Q: The target is a transcriptional regulator from unclassified Spirochaetota: MKNKIMVFIIYNRAIDEEMNDLMDSLDIKYYTKWTNVTGVGTKGPNFGDHVWPGLNNVLMIVVDEKLKEDISYAIKNLREKFPAVGLKAFVLPVIDTL

The starting nanobody, numbered sequentially along its chain, is: QVQLQESGGGLVQPGGSLRLSCAASGSTSNFYAMGWYRQDPGKGRELVALIIGDDFERYAGSVKGRFTISRDNAKNTVYLEMSSLKPEDTAVYYCNARLIGPYNSLEEFWGQGTQVTVSS

This is the structural model for those sequences.
């Protein structure tokens, strides 16, 4: 079993606790998180300043491709619970792991 | 070795109810997900219901509102309460359990299947 995917989840840090709960529900223990990052999305800028005070977090997860459906479903449920909050996930193939 | 044992299948009249159970043995870890698939003769296996963690329930559109999935983590057991059964629910029902293994790998386990027949 060598087929892996990389999932990048970019989200407003306001829902970081809920994102941690989502990772626990999936029993995903191995991930990398970047916190307090800036960016511009469809819901506007998050620059962490007095004009645009929001900030994002990014989770990167490498998992078996067969987990894609379970992760997708969990993210869909979180997005529906917080529809005004920026939350976007990107799924990429992993060609190899060294 | 992980083994899944289904029970609760059988013959029932249309409109009737059944409760399926599936107990897992041989695992030292809790499954992150457990669920039920079904298979008609000559067709592929389709998802009926899946519970991820304790909170995320997924149902096939054809069973939504009629079937309820639940789990008891202390017993490593998943249940499917089936009500308002229809002849088209006739199938072999398979228990499914999922673990996260090393390096976020998926370990997937299947039961032997239990027959549900809905017929007059």
């Amino acid at each position: 079993m060598k087929n892996k995917i990389m999932v990048f989840i970019i989200y407003n840090r306001a829902i970081d606790e809920e994102m941690n709960d989502l990772m626990d529900s999936l029993d995903i223990k191995y991930y990398t998180k970047w916190t307090n990052v800036t960016g511009v999305g469809t819901k506007g800028p998050n620059f962490g300043d007095h004009v645009w005070p929001g900030l994002n977090n990014v989770l990167m997860i490498v998992v078996d491709e067969k987990l894609k459906e379970d992760i997708s479903y969990a993210i869909k449920n979180l997005r529906e619970k917080f529809p005004a909050v920026g939350l976007k996930a990107f799924v990429l193939p992993v060609i190899d792991t060294l | 070795q992980v083994q899944l044992q289904e029970s609760g299948g059988g013959l029932v009249q249309p409109g009737g109810s059944l409760r399926l159970s599936c107990a897992a043995s041989g695992s030292t870890s809790n499954f992150y997900a457990m669920g039920w698939y079904r298979q008609d003769p000559g067709k592929g296996r389709e998802l009926v219901a899946l519970i991820i963690g304790d909170d995320f329930e997924r149902y096939a559109g054809s069973v939504k509102g009629r079937f309820t999935i639940s789990r008891d983590n202390a017993k490593n057991t998943v249940y499917l309460e089936m009500s308002s059964l229809k002849p088209e629910d006739t199938a072999v029902y398979y228990c499914n359990a999922r673990l996260i293994g090393p390096y976020n790998s998926l370990e997937e386990f299947w039961g032997q299947g239990t027959q549900v027949t809905v017929s007059s």

A: The structures here are computed, so every effect on binding is a prediction rather than a measurement.

Q: What does p.Ile100Asn do in the binder's CDR3?

A: It is predicted to leave binding about the same. Ile100 rests against the target's Asp27 and Leu67. Asn100 keeps the Asp27 contact, loses Leu67 and hydrogen-bonds to the target backbone at Leu26 and Asp27. The polar gain seems to offset the hydrophobic loss. The starting design remains the template, the best design so far, on which each mutant is built.

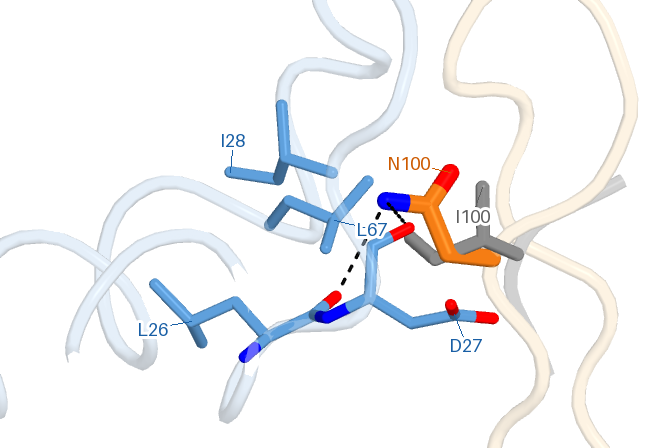
Binder mutation p.Ile100Asn is shown with the old side chain gray, the new one orange and target residues Leu26, Asp27 and Leu67 blue. Dashes in these pictures mark polar contacts in a single prediction; some don't hold up in repeat predictions, and the text doesn't count them.

Q: What about p.Tyr32Leu, p.Asp55Leu and p.Asn104Leu, one in each CDR?

A: Together they are predicted to diminish binding greatly. In the template, Tyr32 hydrogen-bonds to target Asp70, Asn104 bonds to the target backbone at Tyr30 and Val62, and Asp55 only grazes target Ser25. Leucine's side chain cannot form such bonds, which may matter, but the mutant has no reliable pose to inspect.

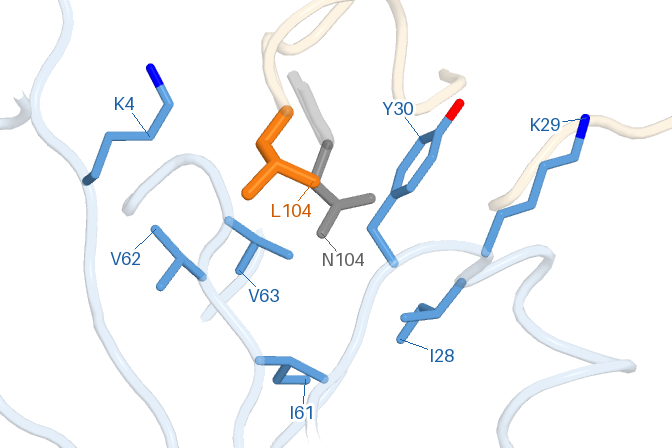
The view of p.Asn104Leu includes target residues Tyr30, Val62 and Val63.

Q: How does the mutant with p.Glu57Phe, p.Ile100Asn and p.Leu106Gln fare?

A: Predicted binding diminishes. Binder position 57 keeps its backbone bond to target Tyr73, and Asn100 again bonds to the target's loop backbone. Gln106 still lies against target Asp64, Lys66 and Leu67, adding a hydrogen bond to the Lys66 backbone. The contacts do not clearly explain the decline, but extra hydrogen bonds evidently guarantee no gain.

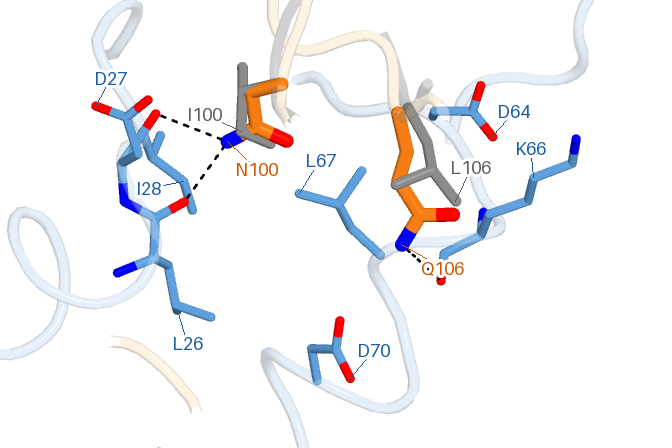
Mutations p.Leu106Gln and p.Ile100Asn appear with target Leu26, Asp27, Asp64, Lys66 and Leu67.

Q: And p.Tyr32Phe with p.Phe56Leu and p.Leu106His?

A: This set is expected to diminish binding. Lacking a hydroxyl, Phe32 loses the hydrogen bond to target Asp70, though it gains contact with Ile71. Leu56 trades target Ser25 for Ala74, while His106 keeps leucine's partners. Elsewhere, binder Asp54 picks up target Ser25, and binder Ile100 leaves target Asp27. The missing Asp70 bond is a plausible cause, but it is not isolated.

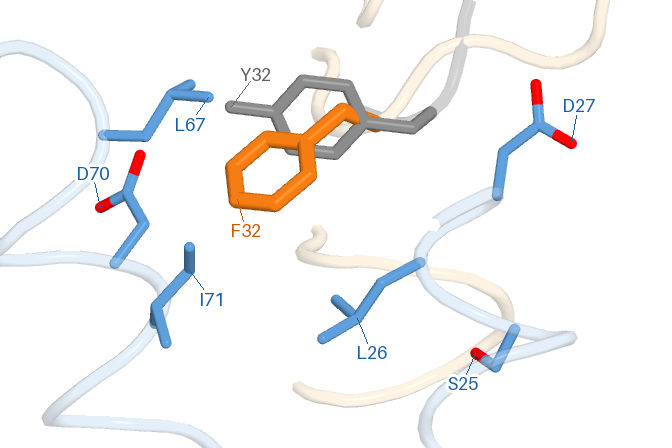
Target residues Leu26, Leu67, Asp70 and Ile71 are drawn around p.Tyr32Phe.

Q: What happens with p.Tyr32Phe, p.Ile52Thr and p.Ile100Phe?

A: Modeled binding diminishes sharply, and no dependable complex emerges. The template's Tyr32 and Ile52 both press on target Leu26 and Asp70, with Ile100 against Leu67 nearby. Removing a hydroxyl, making position 52 smaller and polar, and enlarging position 100 may together spoil the fit to this patch.

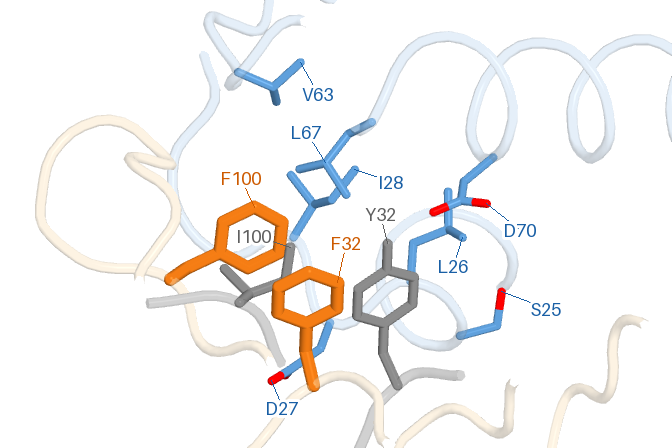
Mutations p.Tyr32Phe and p.Ile100Phe are shown with target Leu26, Asp27, Leu67 and Asp70.

Q: What comes of p.Phe56Tyr, p.Ile100Asn and p.Leu106Val?

A: They are predicted to boost binding, and this mutant becomes the template. In CDR2, Tyr56 keeps target Ser25, Tyr73 and Asn77 and adds Ala74. Asn100 bonds to the target backbone as before. The smaller Val106 retains leucine's partners and gains a backbone hydrogen bond to target Asp64. Since Asn100 alone is neutral, the gain probably involves position 56, position 106 or the combination.

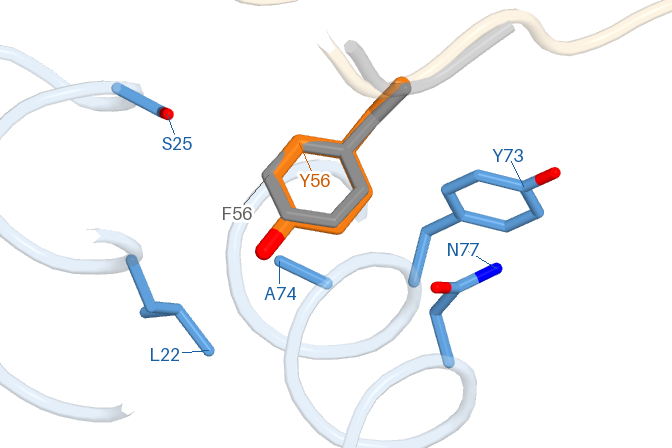
Mutation p.Phe56Tyr is pictured with target Ser25, Tyr73, Ala74 and Asn77.

Q: On that template, what do p.Asn30Thr, p.Asn104Arg and p.Val106Ile do?

A: They are predicted to diminish binding severely, leaving no trustworthy pose. Binder Asn30 only brushes target Asp27, whereas Asn104 and Val106 both bond through their backbones to target Asp64. A long arginine probably cannot reproduce the short amide's bonds to target Tyr30 and Val62, although the other mutations may contribute.

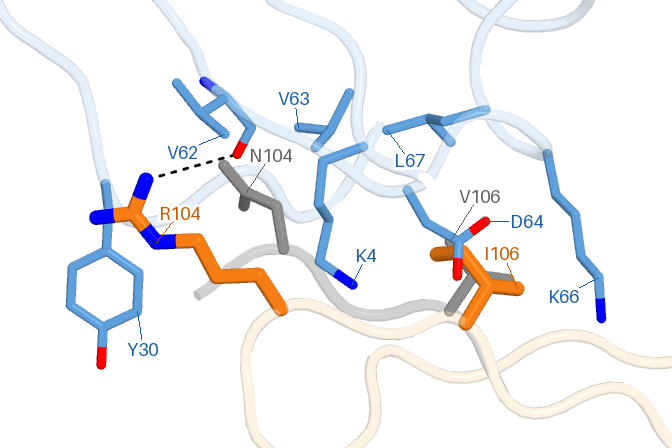
Mutations p.Asn104Arg and p.Val106Ile appear beside target Tyr30, Val62, Asp64 and Leu67.

Q: How about p.Asp55Ser, p.Tyr56Lys and p.Tyr103Arg?

A: Computed binding is greatly diminished, and the mutant's placement is uncertain. The template's Tyr56 covers the target helix around Tyr73 and Ala74, where a charged lysine may sit poorly. Binder Tyr103 bonds through its backbone to target Lys4, so arginine there could bring like charges together.

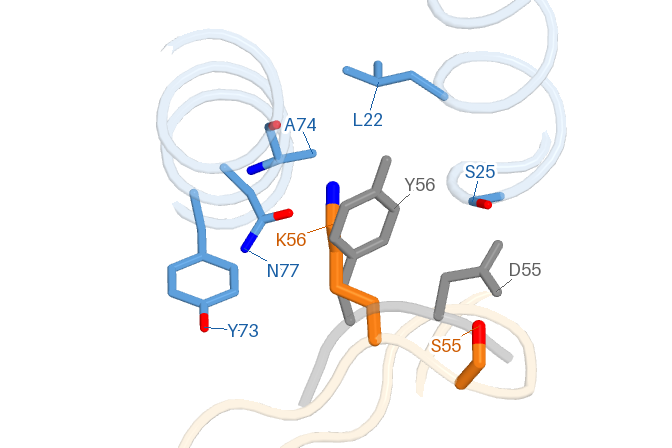
Mutations p.Tyr56Lys and p.Asp55Ser are laid onto the template's pose, with target Ser25, Tyr73 and Asn77.

Q: What does p.Tyr56Asn do alone?

A: It is predicted to diminish binding. Asn56 still touches target Tyr73 and forms a hydrogen bond to Asn77, but gives up the ring's packing against Ser25, Ala74 and Asn77. This helical surface appears to value nonpolar coverage more than an added polar bond.

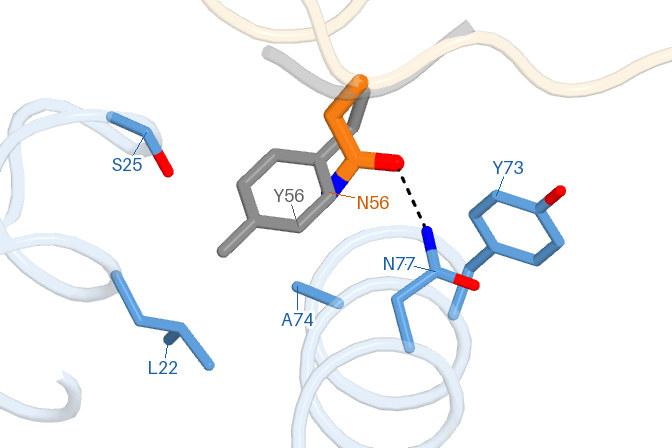
Target Ser25, Tyr73, Ala74 and Asn77 frame p.Tyr56Asn.

Q: And p.Tyr103Phe, in CDR3?

A: Predicted binding is essentially unchanged, so the template keeps Tyr103. Either residue bonds to target Lys4 through the binder's backbone, which suggests that the hydroxyl is dispensable here.

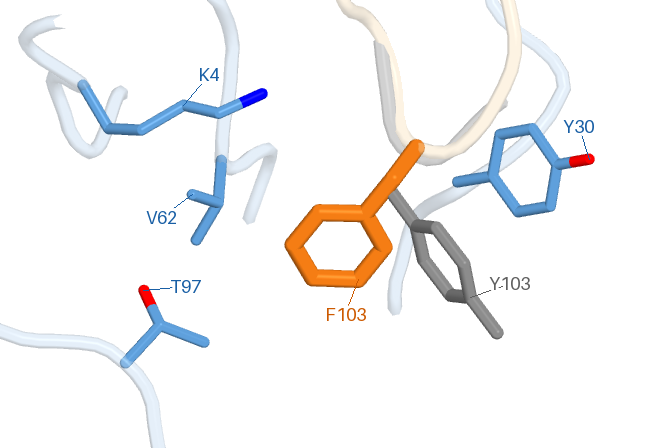
Mutation p.Tyr103Phe is shown with target Lys4, Tyr30 and Val62.

Q: What follows from p.Tyr32His, p.Asn100His and p.Pro102Tyr?

A: The combination is expected to diminish binding. His32 bonds to target Asp27 and abandons Leu26, Leu67 and Asp70. His100 also bonds to Asp27 and touches Leu67, while Tyr102 settles against target Tyr30. In CDR2, Glu57 loses its backbone bond to target Tyr73. The new contacts apparently fail to make up for those lost along the target's helices.

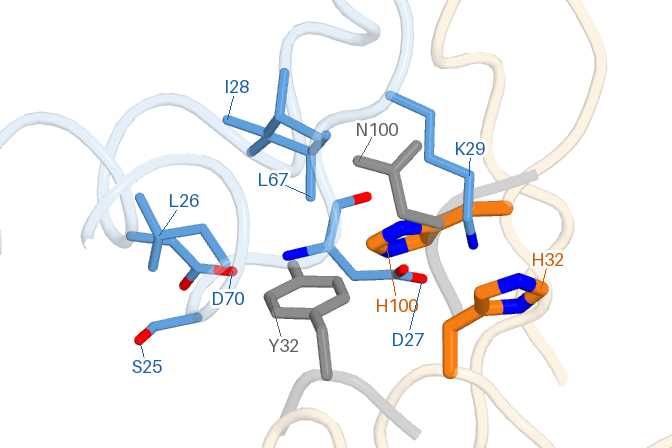
Mutations p.Asn100His and p.Tyr32His are drawn with target Leu26, Asp27, Leu67 and Asp70.

Q: What is the effect of p.Arg58Ser in CDR2?

A: Binding is predicted to diminish. Serine still touches target Tyr73 but cannot form the salt bridge to Glu69 that arginine makes in the starting design. Binder Tyr56 and Glu57 also lose their contacts with Tyr73, while Leu47 and Leu50 move against it. A long side chain at position 58 may help keep CDR2 seated.

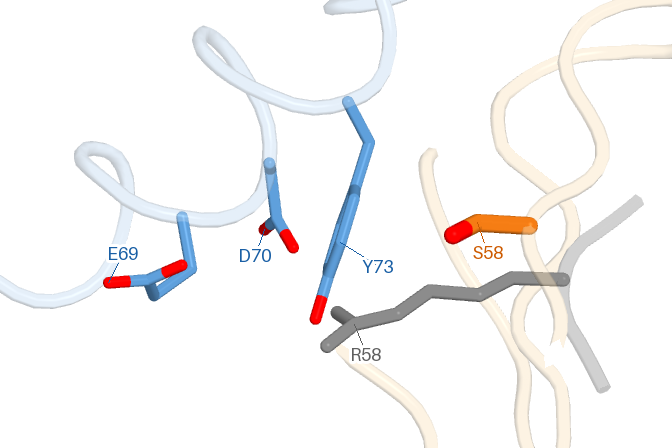
The view of p.Arg58Ser includes target Glu69, Asp70 and Tyr73.

Q: What does p.Tyr56Leu do alone?

A: It is predicted to boost binding and is carried into the template. Leu56 holds target Tyr73, Ala74 and Asn77 while letting go of Ser25. A compact hydrophobic side chain may fit this helix better than a ring, though the contacts alone do not show why. The earlier decline in a mutant containing Leu56 may therefore reflect its other mutations or its different template.

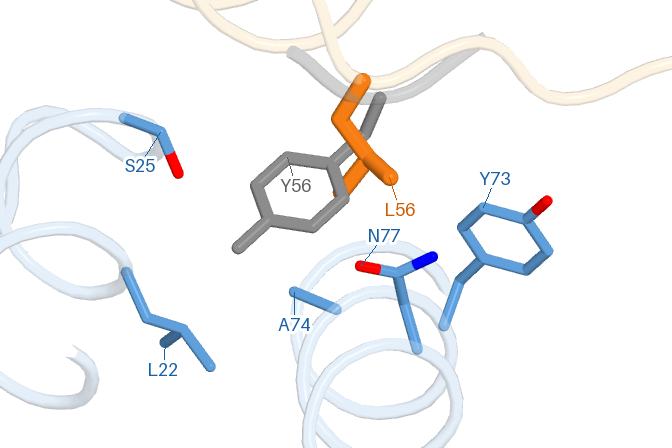
Mutation p.Tyr56Leu appears with target Ser25, Tyr73, Ala74 and Asn77.

Q: How do p.Tyr32Phe, p.Gly101Phe and p.Tyr103Asp fare?

A: They diminish predicted binding steeply. Phe32 keeps target Leu26 and Leu67 but loses Asp70 entirely, and Phe101 finds no stable partner. Asp103 preserves the backbone bond to target Lys4, yet the packing that this template's Tyr103 and Asn104 make against target Tyr30 disappears. Losses in CDR1 and CDR3 may be adding up.

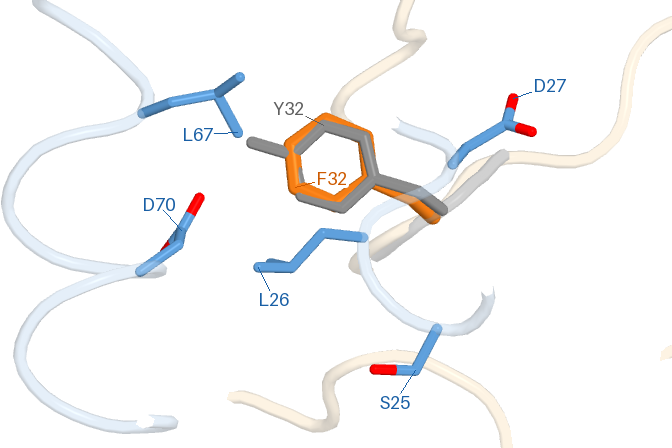
Target Leu26, Leu67 and Asp70 are shown around p.Tyr32Phe.

Q: What about p.Leu56Phe, p.Ser105Arg and p.Val106Leu?

A: This trio is predicted to diminish binding. Phe56 regains target Ser25, but Leu106 lacks valine's backbone bond to target Asp64. Arg105 merely skims Asp64, forming no salt bridge, and binder Tyr103 loses its bond to target Lys4. A less well seated CDR3 backbone is one reasonable explanation.

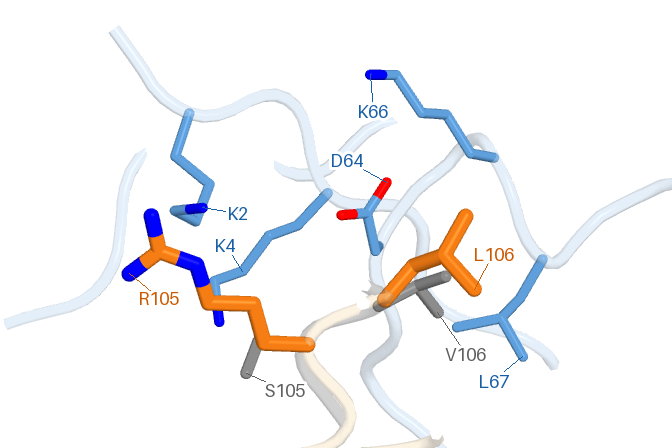
Mutations p.Val106Leu and p.Ser105Arg are pictured with target Lys4, Asp64, Lys66 and Leu67.

Q: And p.Tyr32Met, p.Gly101Ala and p.Pro102Val?

A: Expected binding diminishes drastically, with no credible bound arrangement. Methionine lacks the ring and hydroxyl that Tyr32 presents to target Leu26, Leu67 and Asp70. Binder Gly101 and Pro102 hardly reach target Tyr30, but glycine and proline often shape turns, so replacing them could also distort CDR3.

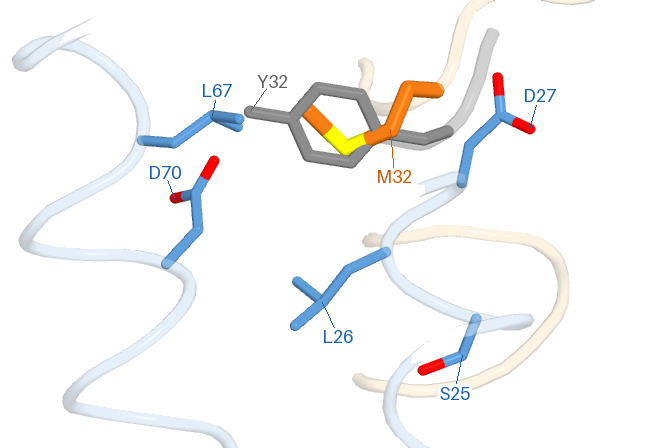
Mutation p.Tyr32Met is drawn beside target Leu26, Leu67 and Asp70.

Q: What happens with p.Arg58Lys, p.Pro102Arg and p.Ser105Asn?

A: Together they are predicted to boost binding, and all three enter the template. Lys58 lies against target Tyr73, as Arg58 does in the preceding template, and Arg102, like proline, only grazes target Tyr30. Asn105 turns serine's glancing contact with target Lys4 into a hydrogen bond. That is the visible gain, though no mutant tests it separately.

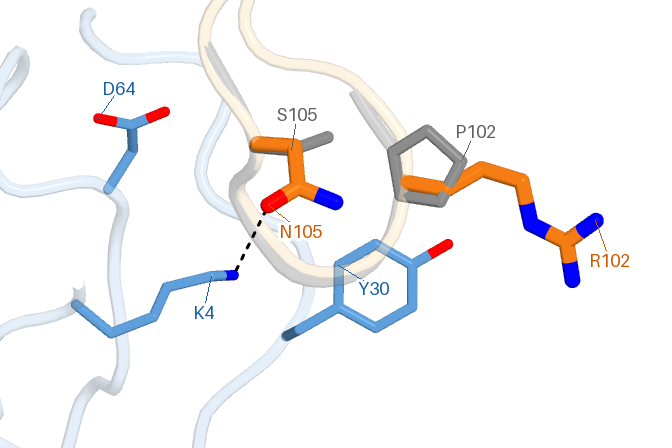
Mutations p.Ser105Asn and p.Pro102Arg appear with target Lys4, Tyr30 and Asp64.

Q: What do p.Arg98Lys, p.Tyr103Asp and p.Val106Thr do in CDR3?

A: Modeled binding diminishes. Lys98 preserves the salt bridge to target Asp70, but Asp103 loses target Tyr30 and Thr106 loses target Leu67, although both keep their backbone bonds. Binder Gly53 and Asn100 also let go of target Ser25 and Asp27, respectively. Reduced nonpolar packing may outweigh a new bond from Asn104 to the backbone of target Lys29.

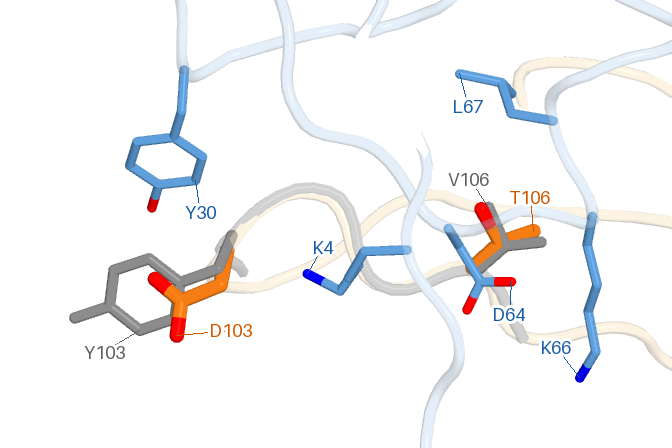
Target Lys4, Tyr30, Asp64 and Leu67 accompany p.Val106Thr and p.Tyr103Asp.

Q: How about p.Glu57Arg, p.Lys58Phe and p.Asn104Phe?

A: They are predicted to diminish binding greatly, so the template stands. Phe104 touches target Tyr30 and makes a backbone bond to Lys4, but loses asparagine's bonds to Tyr30, Val62 and Asp64. Phe58 stays against target Tyr73, while binder Arg57 and Leu56 lose hold of it. Disruption in both loops probably contributes.

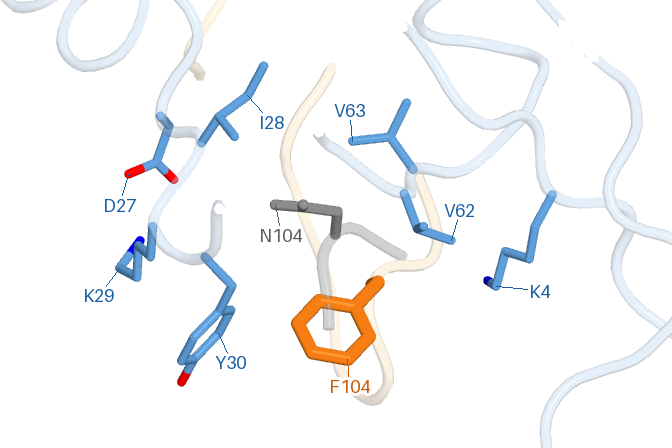
Mutation p.Asn104Phe is shown with target Lys4, Tyr30, Val62 and Val63.

Q: Which design is best overall?

A: It is the current template, predicted to bind far better than the start. It carries p.Phe56Leu, p.Arg58Lys, p.Ile100Asn, p.Pro102Arg, p.Ser105Asn and p.Leu106Val.

Its sequence is: QVQLQESGGGLVQPGGSLRLSCAASGSTSNFYAMGWYRQDPGKGRELVALIIGDDLEKYAGSVKGRFTISRDNAKNTVYLEMSSLKPEDTAVYYCNARLNGRYNNVEEFWGQGTQVTVSS

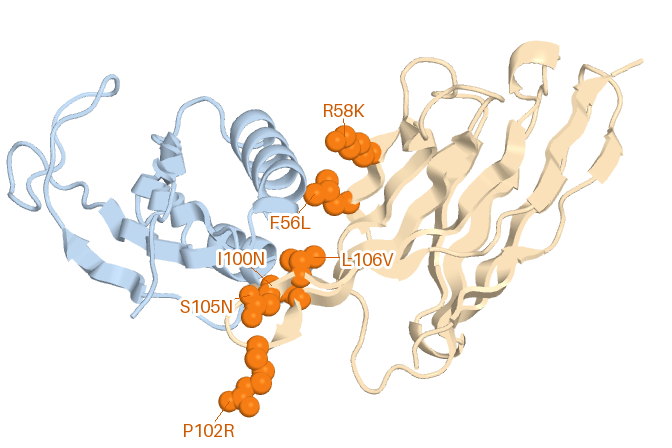
The whole final complex shows the target in pale blue and the binder in pale orange, with side chains that differ from the start as orange spheres.

Q: What does this target want from a binder?

A: The predictions favor nonpolar cover for its helices, combined with well-placed polar groups. Binder Tyr32 and Ile52 cover target Leu26 and Asp70, with the tyrosine hydroxyl and a positive charge at position 98 engaging that aspartate. Around target Tyr73, they favor leucine at binder position 56 and a long, basic side chain at 58.

In CDR3, they favor Asn104, whose short amide reaches the target backbone, an aromatic ring at 103 beside target Tyr30, and a small hydrophobic valine at 106 against target Asp64 and Leu67. Asparagines at 100 and 105 add hydrogen bonds, though neither is shown to help alone.

They argue against small polar residues at 56 and 58. Every mutant that replaces Tyr32 or Asn104, or puts a charge at 103, also has diminished predicted binding, so those changes look best avoided, although each appears only alongside other mutations.